# A nanobody against a fungal cupin protein

The target was a cupin type-2 domain-containing protein from leotiomyceta, possibly a single domain of it: MSKSESIPRLLDSFTEKWSPRLVAAVNDHHVKVAKVDGEFIWHSHPNSDELFYLLAGKLTIELEGLDDVVMQVGDMFVVPKGVRHRPVAEEASIMMVEHESTINTGDETSSERTKQVEDARGQY

The starting nanobody, numbered sequentially rather than by an antibody scheme, was: DVQLVESGGGVVQPGGSLRLSCVASGYTGSFSLMGWYRQAPGKEREKVAHIFYNGQELYADSAKGRFTISRDESKNTVYLQMNSLRPEDTAAYYCRAFGYDSDDSYWGQGTLVTVSS

Predicted starting complex, target first:
């Protein structure tokens, strides 16, 4: 049995967009992957940074009052705590590193876009 | 009282370089973000460059490849290294700093950069 996780095989195992899958835990931080397309909502994470890493497709991170972050495949960007942002994607696959308590909609607690994270470790 | 004081402006020939500095005082803790803006006569103030507390940098298109933002180890001083200056870079340059836990931001008084032959 494999002792490692496979991001490509995990990504091939689902089609749902904006629905993060937990891939690993490192201390109190989670490594998650997601398929994303279109615009998410504007939100912030008041107490934690959020790392985005682009695996495939196109991703732009819009930042409130600042220049956009246009990412290429293989780029990473850390959205610092408290910074309002909106991911905008074109058929992208992303990896995220964020605190275990992080909710995908952040400070937007009543959003219909809020998703529970599916634990995908060893389940693909 | 939070104060931002810019320095390093002046008159320079086209193709020249200047380094602007901005020193913040009176703030408890670190700023989440610091940056530079500029306003040419008769124009709206525009973004030039920003640097986050973690060292990540953002640049406006007009600044890319010619300007470099940086900050010192204390994270209360920000610099703008401006190379290959052009007459259209003539403007008042303003420092701005943002706190962590609010939309509060602070502006400096500005420093004048004139690029002319």
């Amino acid at each position: 049995m494999s002792k490692s996780e496979s991001i490509p095989r995990l990504l091939d195992s689902f089609t749902e967009k904006w629905s993060p899958r937990l891939v690993a835990a490192v201390n109190d931080h989670h490594v998650k992957v997601a398929k994303v397309d279109g615009e998410f909502i504007w939100h912030s994470h008041p107490n934690s940074d959020e790392l985005f890493y682009l695996l495939a497709g196109k991703l732009t991170i819009e930042l409130e009052g600042l220049d956009d972050v246009v990412m290429q495949v293989g780029d990473m960007f850390v959205v610092p705590k408290g910074v309002r942002h909106r991911p905008v994607a074109e058929e992208a696959s992303i990896m995220m590193v964020e605190h275990e308590s992080t909710i995908n909609t952040g400070d937007e607690t009543s959003s219909e876009r809020t998703k529970q994270v599916e634990d995908a470790r060893g389940q693909y | 009282d939070v104060q931002l004081v810019e320095s390093g402006g002046g008159v320079v020939q086209p193709g020249g370089s200047l380094r602007l500095s901005c020193v913040a005082s009176g703030y408890t803790g670190s700023f989440s973000l610091m940056g530079w803006y500029r306003q040419a006569p008769g124009k709206e103030r525009e973004k030039v460059a920003h640097i986050f507390y973690n060292g990540q940098e953002l640049y406006a298109d007009s600044a890319k490849g010619r300007f470099t933002i940086s900050r010192d180890e204390s994270k209360n001083t920000v610099y703008l290294q401006m190379n290959s200056l052009r007459p259209e870079d003539t403007a008042a340059y303003y420092c701005r700093a943002f706190g962590y836990d609010s939309d509060d931001s602070y502006w400096g008084q500005g420093t004048l950069v004139t690029v002319s032959s």

Every structure and binding effect here is a model's prediction, presumably a reasonable guess, and none was measured.

1. The first mutant carried L33Q, F52Y and Y53G, and computed binding fell sharply. In the parent, L33 and F52 had rested against target L66, F52 also met target F77 and P80, and Y53 hydrogen-bonded to target D49. The mutant could not be placed reliably. Adding polar groups at a greasy patch while removing a ring may have been too much.

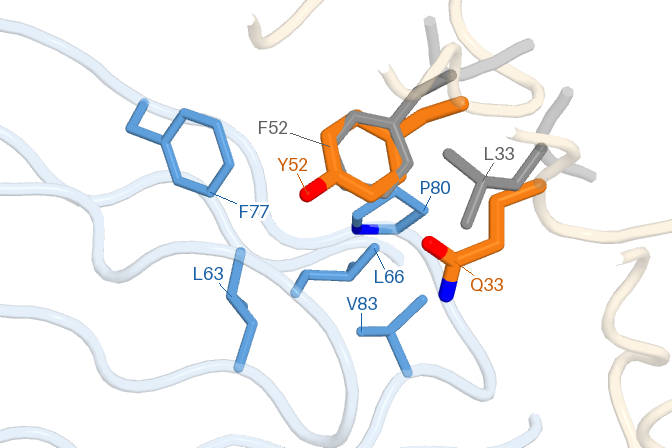
F52Y and L33Q near target L66, F77 and P80, with old side chains gray, new ones orange and target residues blue. These views use one predicted model apiece and draw its polar contacts as dashes; only those that persist from model to model count as bonds in the text.

2. Y53N with L58Y came out far behind in the prediction. Y53 had lain against target P80 and L58 against target L66, but the new arrangement was uncertain. Asparagine may have been too short to replace the ring, or tyrosine too bulky at 58.

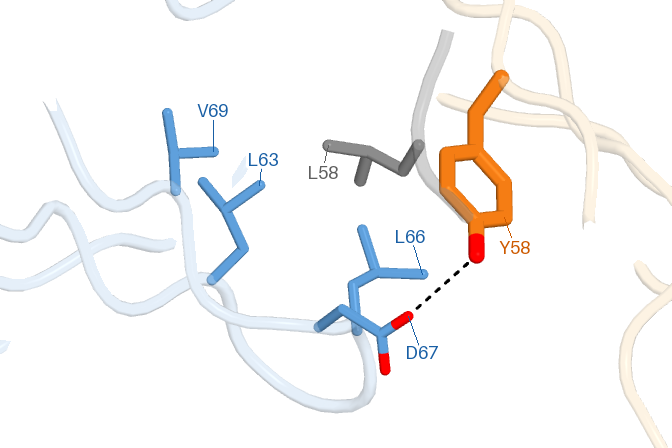
L58Y beside target L63, L66, D67 and V69.

3. With L33F, D101Q and S102T, computed binding went up, and this mutant became the parent. In CDR1, F33 kept the leucine's contact with target L66 and also reached target V83. Binder S32, Y37 and K47 gained hydrogen bonds to the target backbone at K81, G65 and L66, respectively. Positions 101 and 102 in CDR3 made no lasting contact before or after. Fuller hydrophobic coverage by the ring is a plausible explanation, though its share was not isolated.

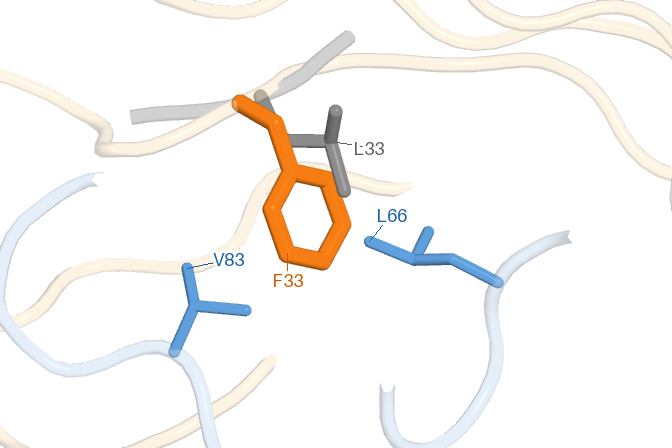
L33F with target L66 and V83.

4. Next came S30R, Q101G and D103S, which came out ahead in the prediction and were carried forward. None of the old residues had held a steady contact, and of the new ones only G101 grazed the target, at K81. Binder S32 and Y53 actually lost hydrogen bonds to that lysine. The contacts did not explain the gain.

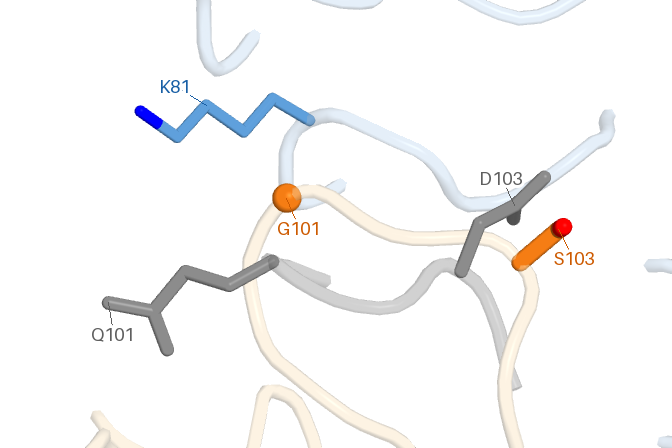
Q101G and D103S near target K81, with the old binder laid onto the new pose.

5. S32F, L58M and G101Y sent computed binding far down. In the parent, S32 sat against target P80, L58 against target V69, and G101 at the edge of target K81. The model found no convincing arrangement for the mutant. Two large rings replacing small residues may have crowded this target loop.

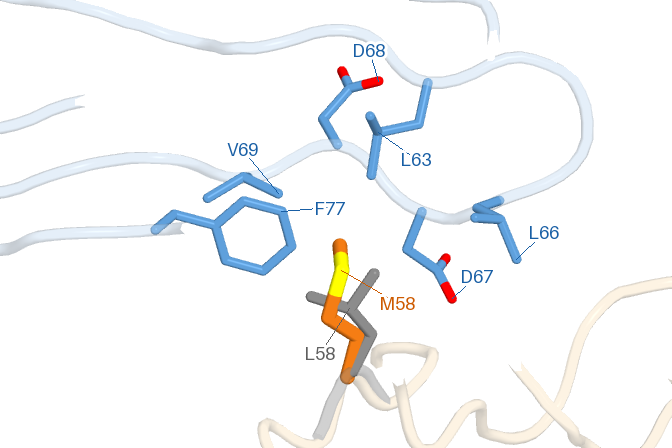
L58M near target L66, D67 and V69, with the mutant laid onto the parent's pose.

6. F33L and G101D restored two starting residues, and the mutant finished far behind its parent in the prediction. L33 still touched target L66, as the phenylalanine had, while D101 lay against target G82 where the glycine had brushed K81. The smaller leucine may have covered the patch less well, or the aspartate may have been unwelcome.

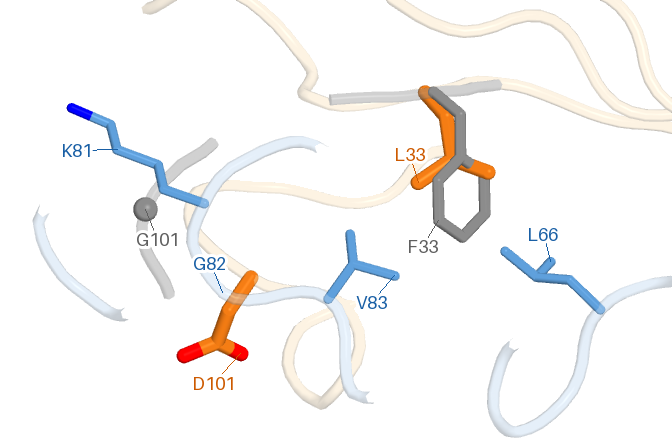
F33L and G101D with target L66, K81, G82 and V83.

7. The combination F33E, F52P and T102D also lowered computed binding steeply, leaving no trustworthy complex. Both phenylalanines had leaned on target L66, while T102 only skimmed target G82. Burying a charge against leucine is costly, and proline both removes a ring and constrains the backbone, so either could have been responsible.

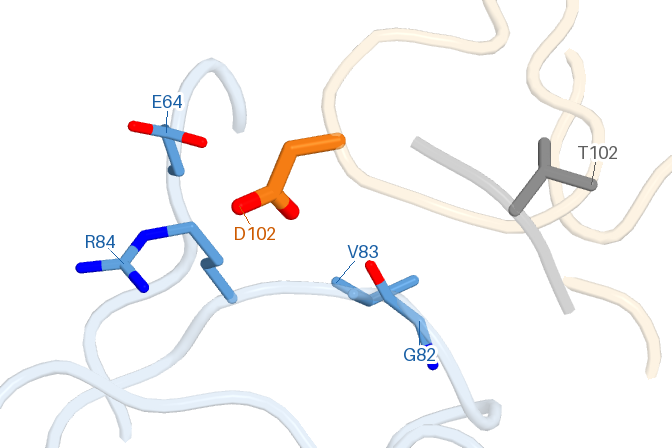
T102D near target G82, V83 and R84, with the mutant laid onto the parent's pose.

8. For Y59K, R96Y and G101D, computed binding went down. Y96 pressed against target G65 and hydrogen-bonded to its backbone, where arginine had made only slight contact. Positions 59 and 101 lost their light touches on target D67 and K81. Binder K47 gained a salt bridge to target D67, and Y53 a bond to the target's K81 backbone. However, the hydrogen bonds from K47 to the target's L66 backbone and from the binder's A60 backbone to target D67 disappeared. Those losses may have outweighed the gains.

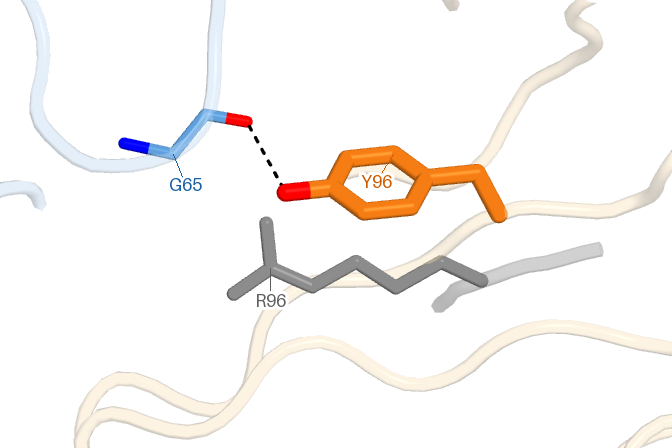
R96Y beside target G65.

9. Y53K and N54M, neighbours in CDR2, came out well behind in the prediction. K53 turned the tyrosine's hydrogen bond with target D49 into a salt bridge but gave up its contact with target P80. M54 met target V78 more fully than asparagine had. An exposed charge pair may have been a poor exchange for a ring resting on proline.

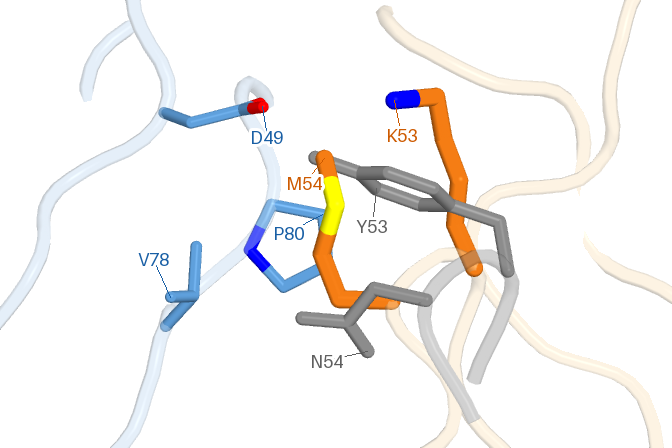
Y53K and N54M with target D49, V78 and P80.

10. When F52L was paired with Y59Q, computed binding dropped a long way. L52 kept target F77 and P80 but no longer reached target L66, which binder F98 now touched. Q59 brushed target D67 just as the tyrosine had. The contacts alone did not show which substitution was responsible.

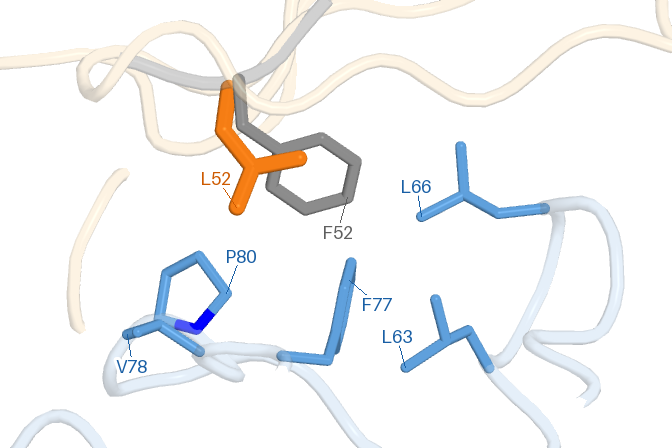
F52L among target L66, F77 and P80.

11. The prediction put H50N, F52I and T102V far behind, and the mutant's position on the target was unresolved. H50 and F52 had both bordered target L66, with T102 at the fringe near target G82. Removing two neighbouring rings may have left the leucine poorly enclosed.

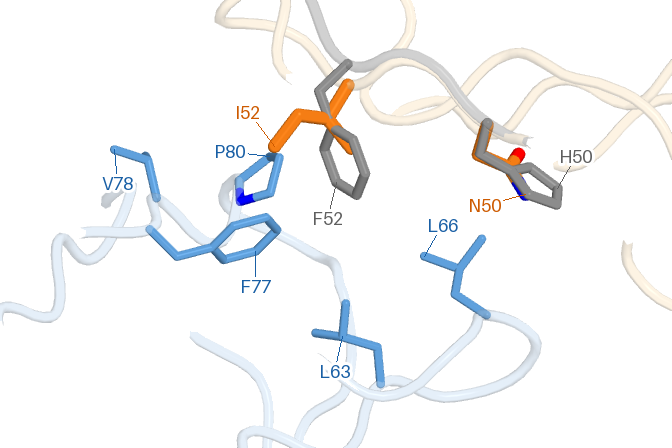
F52I and H50N near target L66, F77 and P80, with the mutant laid onto the parent's pose.

12. With F52L and G101Q, computed binding rose, making this the new parent. L52 kept only target F77 among the phenylalanine's partners, and Q101 grazed target K81 as glycine had. Binder Y53 gave up its bond to target D49, settled against target V78 and hydrogen-bonded to its backbone. Binder Q56 lost that same backbone bond and its firm contact with target F77, while K47 gained a salt bridge to target D67. The rearrangement may explain the gain. Since F52L also appeared in mutant 10, its effect seemed to depend on the accompanying substitution.

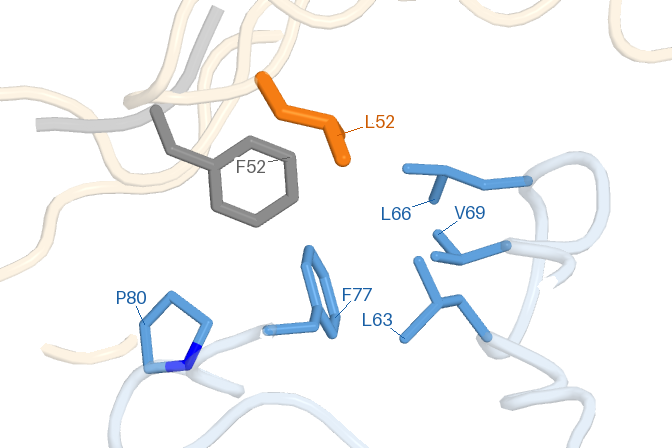
F52L with target L66, V69, F77 and P80.

13. Y59F, F98W and S103D brought a large fall in computed binding, with no dependable placement. F98 had covered target G82 and V83, while Y59 lightly touched target D67, and S103 target K81 and G82. Tryptophan may have been too large for that spot, though the lost hydroxyl or added charge could also have mattered.

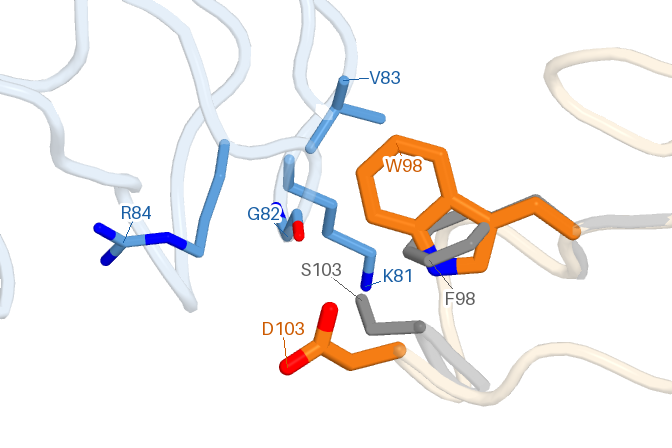
F98W and S103D near target K81, G82 and V83, with the mutant laid onto the parent's pose.

14. A mutant with H50V, Q56W and S103D trailed far behind in the prediction, again without a credible complex. H50 had flanked target L66, and Q56 only skirted target V69 and F77. Losing the histidine ring or adding bulk at 56 could have spoiled the fit. Aspartate at 103, shared with mutant 13, was another suspect.

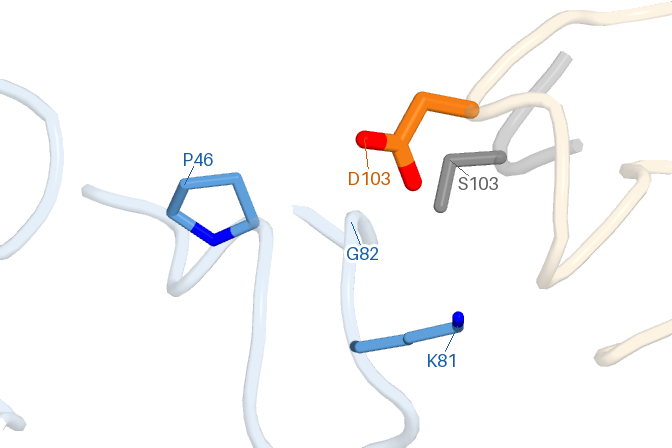
S103D near target P46, K81 and G82, with the mutant laid onto the parent's pose.

15. After L52V, Y100H and S103P, computed binding was much lower and the binding mode unclear. L52 had touched target F77, and Y100 had hydrogen-bonded to target D49 while lying along target P80 and K81. The shorter replacements may have fallen out of reach, and proline at 103, on the rim of the interface, may have distorted CDR3.

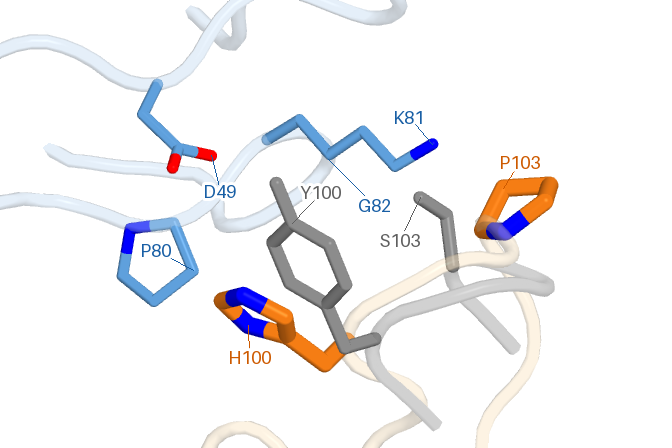
Y100H and S103P near target D49, P80 and K81, with the mutant laid onto the parent's pose.

Mutant 12 was the best design overall, far ahead of the start in the prediction and with a confidently modelled interface. It carried S30R, L33F, F52L, D101Q, S102T and D103S: DVQLVESGGGVVQPGGSLRLSCVASGYTGRFSFMGWYRQAPGKEREKVAHILYNGQELYADSAKGRFTISRDESKNTVYLQMNSLRPEDTAAYYCRAFGYQTSDSYWGQGTLVTVSS

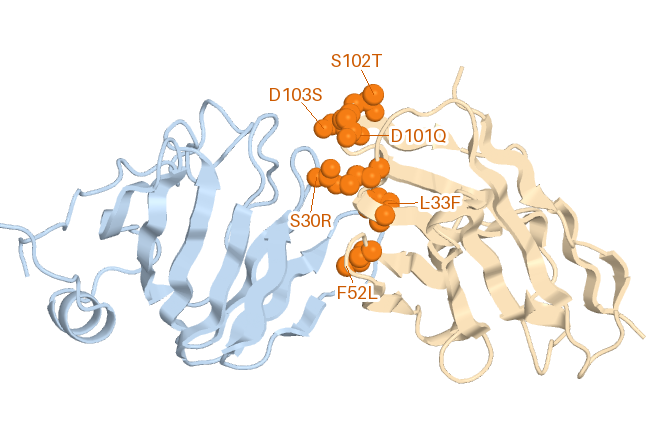
The final complex, with the target pale blue, the binder pale orange and side chains that differ from the start as orange spheres.

The predictions favored a binder that enclosed target L66, here with F33, H50, L58 and the long side chain of K47. They also favored hydrophobic cover along target F77 to V83. Binder L52 met F77, with leucine or phenylalanine workable depending on context. The ring of Y53 spanned target F77, V78 and P80, the small S32 sat by P80, and F98 covered G82 and V83.

Around these surfaces, the favored design supplied polar partners. Binder Y37, K47 and Y53 hydrogen-bonded to the target backbone at G65, L66 and V78, respectively. Target D67 paired with K47 and the A60 backbone, and target D49 with Y100.

The predictions disfavored mutants with polar residues at binder position 33, replacements for H50, Y53 or Y59, added bulk at 32 or 98, or a return to aspartate at 101 or 103. A new salt bridge did not guarantee better computed binding. Because every mutant combined substitutions, these preferences remain inferences about individual positions.